The target was a YcfA family protein from Cyanophyceae.

Target sequence: MSKLKKLIKQFLNRPPEVKFEDLRLLLEAFGFEEKRSKGSHHSFRDSQGRTVTVPKKGGQKVKGVYVQQIIDLLNLEEWSDEDTESEEETD

Starting nanobody (VHH), numbered sequentially along the chain: EVQLQASGGGLVQAGGSLRLSCAASRSTYRILETGWYRQAPGKQRELVASIILSGRTNYPDSVKGRFAISRDNAENTVYLQMNSLKPEDTAVYYCNTLTSNGRDFWGQGTQVTVSS

Modelled complex:
Amino acid sequence: MSKLKKLIKQFLNRPPEVKFEDLRLLLEAFGFEEKRSKGSHHSFRDSQGRTVTVPKKGGQKVKGVYVQQIIDLLNLEEWSDEDTESEEETD
Amino acid sequence: EVQLQASGGGLVQAGGSLRLSCAASRSTYRILETGWYRQAPGKQRELVASIILSGRTNYPDSVKGRFAISRDNAENTVYLQMNSLKPEDTAVYYCNTLTSNGRDFWGQGTQVTVSS
């Protein structure tokens, strides 16, 4: 299982915090680029113009409320429960 | 569904180079990550290179500095340049993709044999 796939599964478990670098990797895998940071706040934008800003706290961590925001932004719940390919019987 | 065509393997002398190709069929979903893995007889499959959609790459220490993964978006193809090859790099090499809907797809293996 790739690091990215493991990371998405980790996010779907909704941990109370994650490493900022893991969050950055996930956003970058979905096509976001970090654009500008002000203090502890890091902004990301994709080619469709979507943006997300997350605060980095304690030097290296991001709080779980932002994990949920990323899950919603990237539609990760559809990734775990259903997708356009799946009927379980066709898997 | 993504179909992967891996090619470029062969026999090469130690110190030589090979370039592997992994061509992907068109997919409804974006490819988030493409990786090259290898498996030698009697060993577990191991990652040797990966590249994500943004272009960030990753390598284990065993190949870092010798292998380079790259992507050609126009051709839907990912390459693995293998330099300074050693007999211990002998293995079947597989490419793998992870799509935005959470599915992994694997290519058929291509044999790389490095002779002394």

Every structure and effect described here was predicted by computation, not measured.

## Candidate 1: G102Q

The binder's Gly102, in CDR3, only grazed target Lys5 and Trp79. The G102Q variant's affinity was estimated to be lower than that of the starting design, which remained the current lead. No reliable pose emerged, so contacts could not explain the loss, though a polar amide may be a poor fit here.

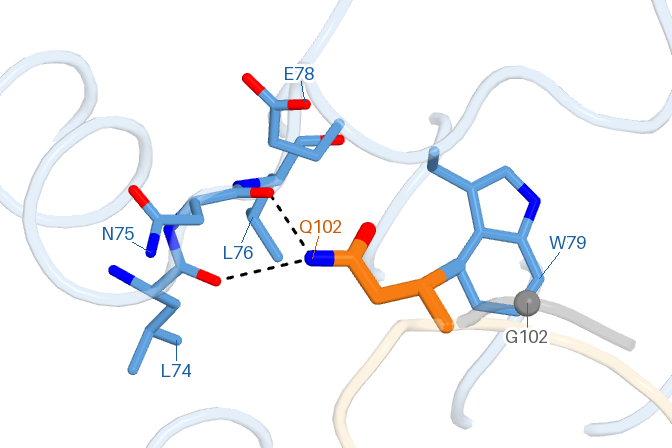
G102Q near target Leu76, Glu78 and Trp79, with the old side chain gray, the new one orange and target residues blue. Throughout, dashed lines are the polar contacts of just the one model drawn; the discussion ignores those that don't recur across predictions.

## Candidate 2: R103W

In CDR3, Arg103 formed a salt bridge with target Asp83. Introduced into the current lead, R103W produced a predicted loss in binding and was dropped. The variant could not be placed with confidence. Tryptophan has no charge to pair with aspartate, which may account for the loss.

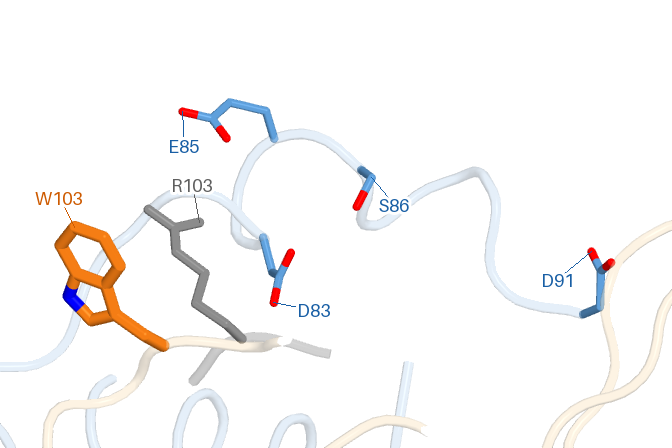
R103W with target Asp83, Glu85, Ser86 and Asp91.

## Candidate 3: I52T, S54K and G102E

In CDR2, Ile52 rested against target Glu28 and Ala29, while Ser54 touched that glutamate and shared a backbone-to-backbone hydrogen bond with it. The binder's Gly102 brushed target Lys5 and Trp79. With I52T, S54K and G102E applied, predicted binding was reduced, and none was kept. The pose was uncertain, and no single mutation could be blamed.

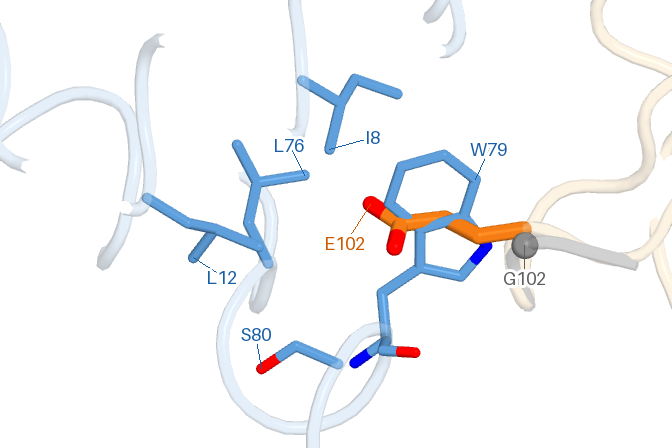
G102E laid onto the earlier design's pose, near target Ile8, Leu76 and Trp79.

## Candidate 4: L32V

Leu32 of CDR1 lay against the hydrophobic target residues Leu4 and Phe30. With L32V in place, the binder was predicted to roughly match the current lead, which stayed unchanged. No dependable pose was obtained, but the result suggested that a shorter hydrophobic side chain was tolerated.

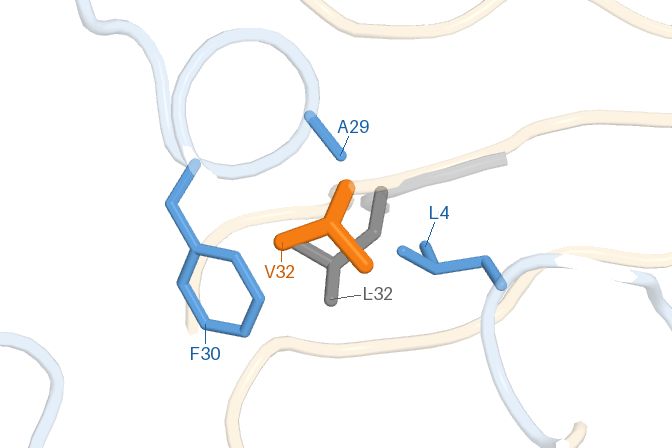
L32V with target Leu4, Ala29 and Phe30.

## Candidate 5: R30L and L32V

Arg30 of CDR1 hydrogen-bonded to the backbone of target Phe30 but sat near another positive charge, target Arg50. The binder's Leu32 touched target Leu4 and Phe30. With R30L and L32V together, affinity was estimated to be higher, and this candidate became the current lead.

Binder Leu30 and Ser100 now met target Phe30, and binder Val32 contacted target Leu4, Ala29 and Phe30. Since L32V alone had been neutral, the gain probably required R30L, which exchanged charge repulsion for nonpolar contact.

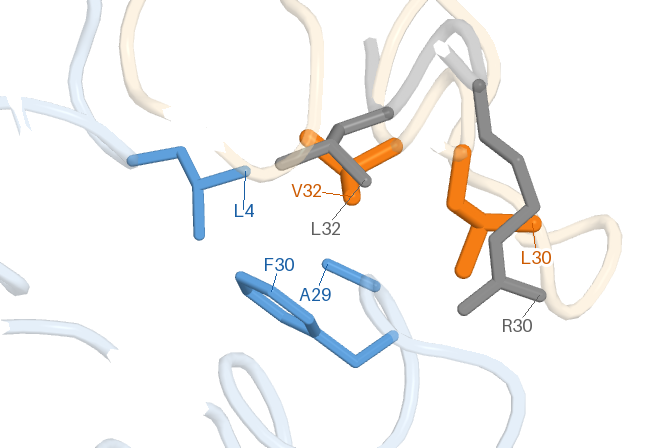
R30L and L32V with target Leu4, Ala29 and Phe30.

## Candidate 6: N58D

Asn58 of CDR2 had no consistent contact with the target. Introducing N58D produced a gain in modelled binding, and it was carried forward. Asp58 just reached target Lys3, and the binder's framework residue Leu47 settled against target Ser2. Attraction between the new carboxylate and the lysine may have helped, although no salt bridge appeared.

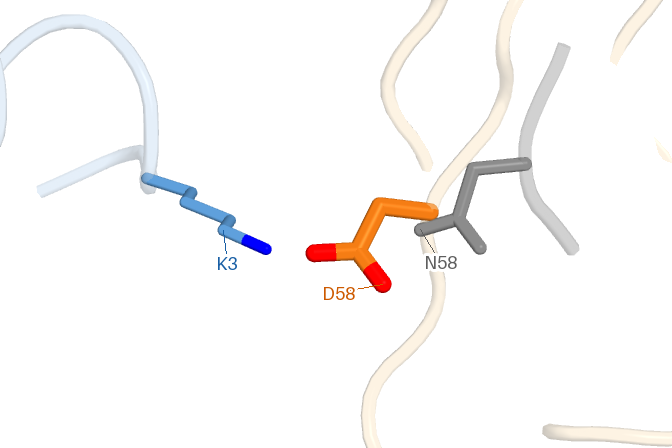
N58D with target Lys3.

## Candidate 7: E33L

Glu33 of CDR1 hydrogen-bonded to target Ser2 and leaned on target Leu4. With E33L applied, binding was expected to be greatly reduced, so glutamate stayed. There was no trustworthy pose. A leucine side chain cannot accept a hydrogen bond, which suggests that nonpolar contact alone was not enough here.

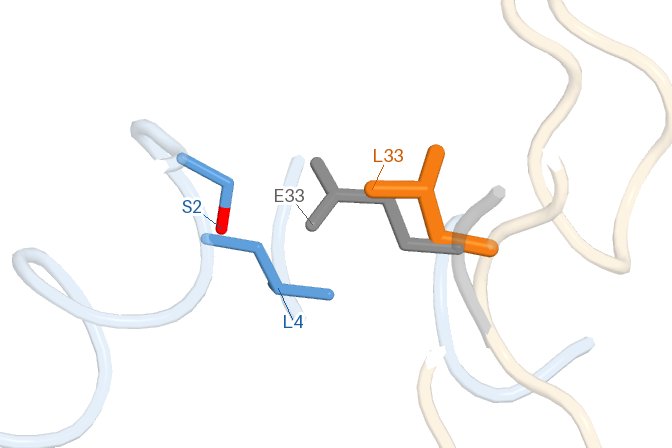
E33L with target Ser2 and Leu4.

## Candidate 8: I52A

The binder's Ile52 lay against Glu28 and Ala29 on a target helix. With I52A in place, the binder was predicted to fall far short of the current lead and was set aside. Its pose was unresolved, but trimming isoleucine to a methyl group probably removed much of the surface that met this helix.

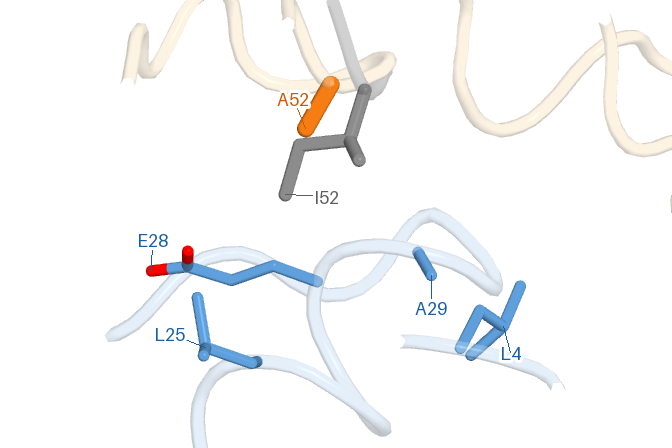
I52A with target Leu4, Leu25, Glu28 and Ala29.

## Candidate 9: G102L

In the current lead, Gly102 made only glancing contact with target Trp79. The G102L variant's affinity was estimated to be higher, and it took over as the lead. Leu102 nestled among target Phe30, Asn75, Leu76, Glu78 and Trp79. This largely hydrophobic patch plausibly explains why leucine helped where glutamine had not.

The pose also shifted. Binder Ile52 traded target Glu28 for Leu4, and binder Asn96 and Asp104 gained hydrogen bonds to target Lys5 and Trp79, respectively. In CDR1, Leu30 lost target Phe30 and Val32 lost target Leu4.

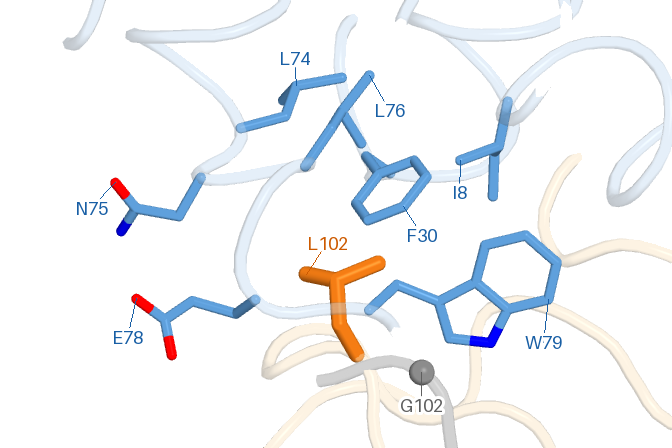
G102L with target Phe30, Asn75, Leu76, Glu78 and Trp79.

## Candidate 10: D104P

Asp104 of CDR3 had a salt bridge to target Lys5 and a hydrogen bond to target Trp79. Introduced into the current lead, D104P produced no net change in predicted binding and was not adopted. Pro104 touched target Glu82. Target Lys5 lost contact with binder Leu98 but formed a salt bridge with binder Glu33, which may have compensated.

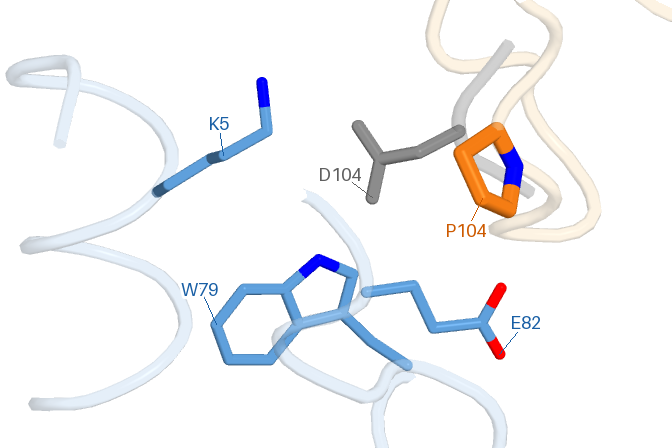
D104P with target Lys5, Trp79 and Glu82.

## Candidate 11: L53Q

Leu53 of CDR2 rested on target Ala29. With L53Q applied, computed binding was maintained, and the current lead stood. Gln53 kept the same contact, while binder Leu30 regained target Phe30. The position apparently did not require a strictly hydrophobic side chain.

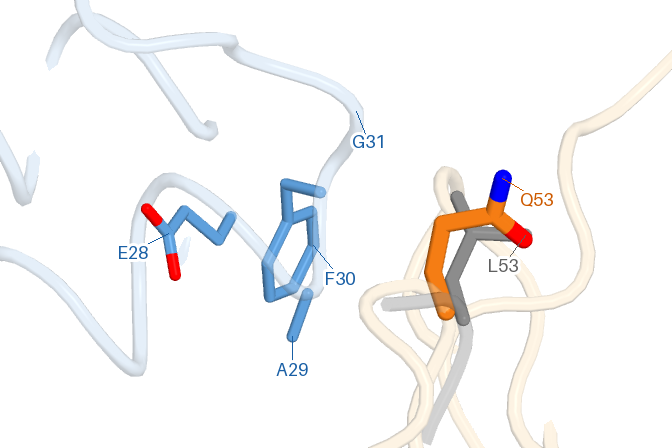
L53Q with target Glu28, Ala29, Phe30 and Gly31.

## Candidate 12: V32I

The binder's Val32 fitted against target Ala29 and Phe30. With V32I in place, the binder was predicted to underperform the current lead by a wide margin, so valine stayed. Ile32 retained only target Phe30, and binder Asp104 lost its hydrogen bond to target Trp79. Leucine had earlier matched valine, so size alone is an unlikely cause. Isoleucine's shape, or less room in the shifted pose, may have mattered.

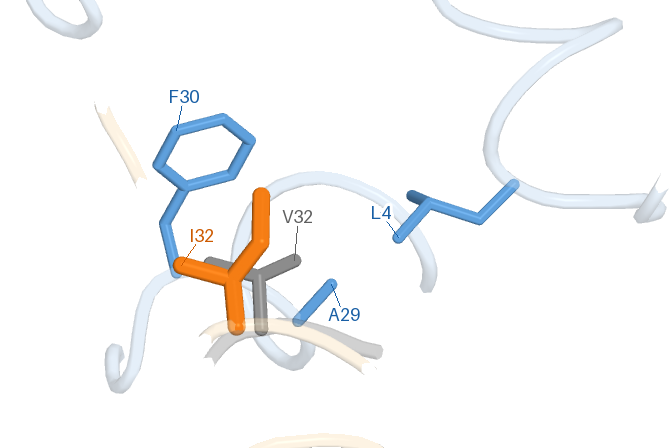
V32I with target Leu4, Ala29 and Phe30.

## Candidate 13: S100A

Ser100 of CDR3 only skimmed target Phe30 and Leu74. The S100A variant's affinity was estimated to be far below that of the current lead, and it was discarded. No reliable pose emerged, and such light contacts do not explain the loss. The serine hydroxyl may have supported the loop's shape.

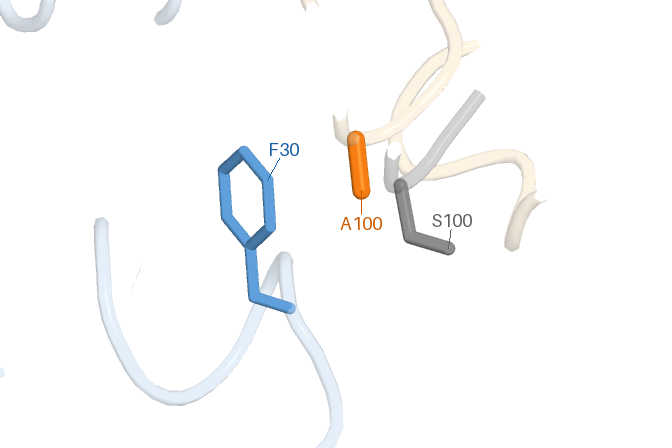
S100A laid onto the earlier design's pose, with target Phe30.

## Candidate 14: L98E and L102H

In CDR3, Leu98 lay along target Lys5, and Leu102 occupied the patch around target Phe30, Leu76 and Trp79. Together, L98E and L102H produced a large predicted loss in binding, and both were rejected. The variant had no convincing pose. Putting polar groups against nonpolar surface was probably costly, though the two effects could not be separated.

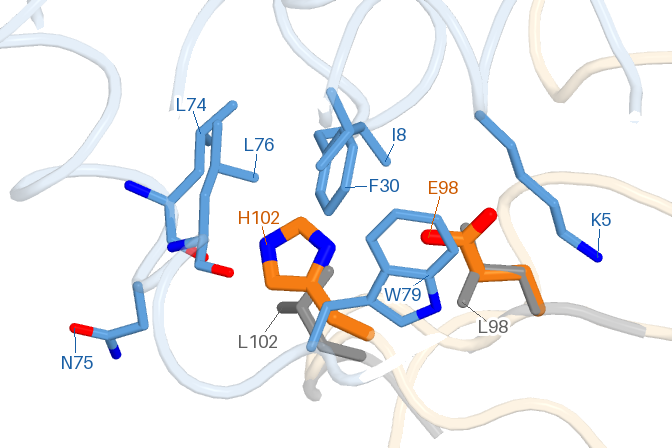
L98E and L102H laid onto the earlier design's pose, with target Lys5, Ile8, Phe30, Leu76 and Trp79.

## Candidate 15: N101F

Asn101 of CDR3 made marginal contact with target Glu78. With N101F applied, modelled binding was reduced, and asparagine was retained. Phe101 likewise only grazed that glutamate, so the contacts offered no clear cause. The ring may have been left exposed to solvent.

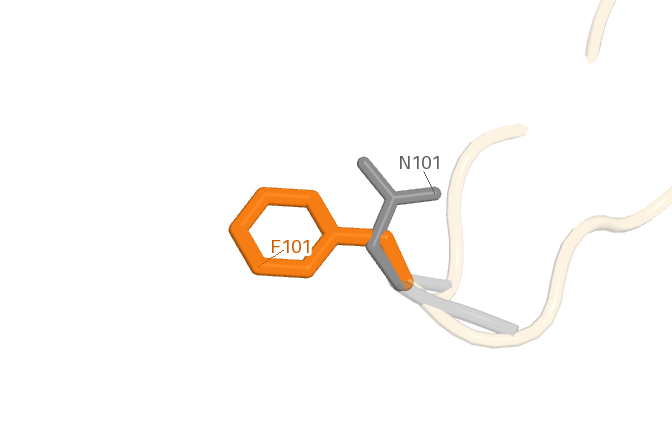
N101F, with no target residue close enough to be drawn.

## Candidate 16: D104N

The binder's Asp104 paired with the charge of target Lys5 and hydrogen-bonded to target Trp79. With D104N in place, the binder was predicted to match the current lead, which was kept. Asn104 held a hydrogen bond to target Lys5. As with proline, the result implied that a negative charge here was dispensable.

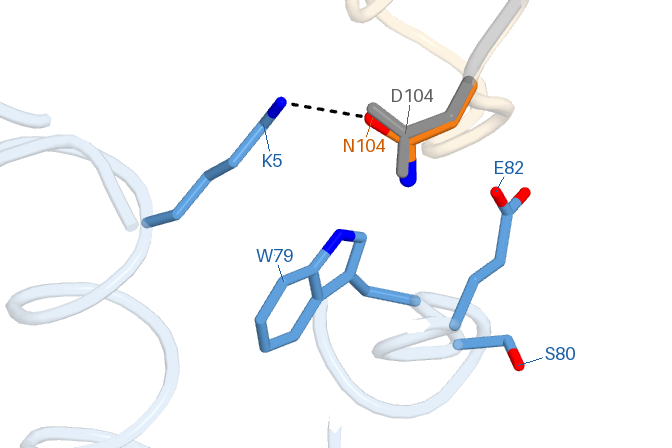
D104N with target Lys5, Trp79, Ser80 and Glu82.

## Candidate 17: L53Y, L98F and D104T

Binder Leu53 touched target Ala29, binder Leu98 touched target Lys5, and binder Asp104 bonded to target Lys5 and Trp79. With L53Y, L98F and D104T combined, affinity was estimated to be higher than that of the current lead, and all three were kept.

Tyr53 covered target Ala29 and Gly31, Phe98 spread across target Leu4, Lys5, Ile8 and Trp79, and Thr104 merely brushed target Lys5 and Asp83. Binder Leu30 regained target Phe30, while binder Asn96 lost its hydrogen bond to target Lys5. The phenylalanine's broad hydrophobic contact is a plausible contributor, but none of these mutations was tested alone.

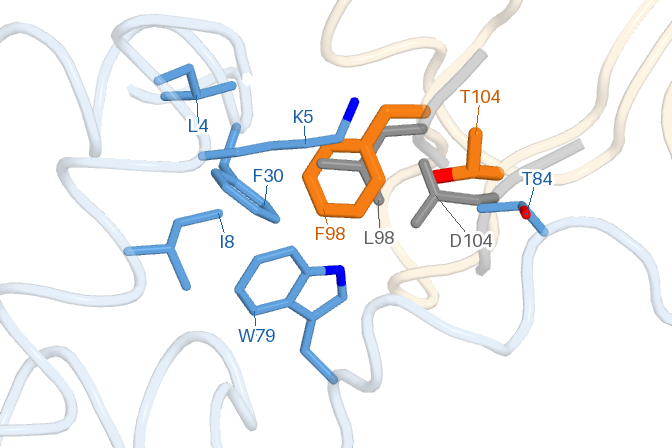
L98F and D104T with target Leu4, Lys5, Ile8 and Trp79.

## The final design and what the target wants

Candidate 17 was the best overall, with predicted binding far better than that of the starting design. It carried R30L, L32V, L53Y, N58D, L98F, G102L and D104T, and its interface was modelled with confidence.

Final sequence: EVQLQASGGGLVQAGGSLRLSCAASRSTYLIVETGWYRQAPGKQRELVASIIYSGRTDYPDSVKGRFAISRDNAENTVYLQMNSLKPEDTAVYYCNTFTSNLRTFWGQGTQVTVSS

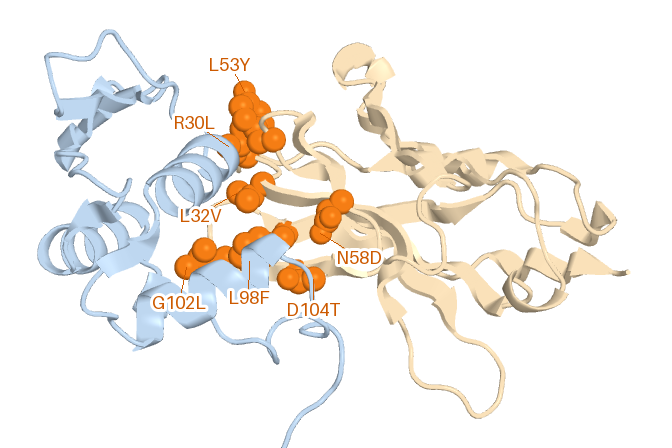
The whole final complex, with the target pale blue, the binder pale orange and side chains that differ from the start as orange spheres.

The predictions favored hydrophobic side chains against the target's helices. In CDR3, Phe98 covered target Leu4, Lys5, Ile8 and Trp79, while Leu102 met target Phe30, Leu76, Glu78 and Trp79. In CDR1, Leu30 and the compact Val32 lay against target Phe30, and in CDR2, Ile52 supplied bulk against target Leu4, Leu25 and Ala29.

Polar residues were favored at particular binder positions: Glu33, bonded to target Ser2 and Lys5, along with Asp58, Ser100 and Arg103. Binder positions 53 and 104 accepted varied chemistry.

Within the binder, the predictions argued against polar replacements at 102, alone or together with one at 98, and against alanine at 52 or 100, isoleucine at 32, leucine at 33 and large aromatic rings at 101 or 103. Added hydrophobicity was favored where a nonpolar target surface lay within reach and the side chain's shape suited it.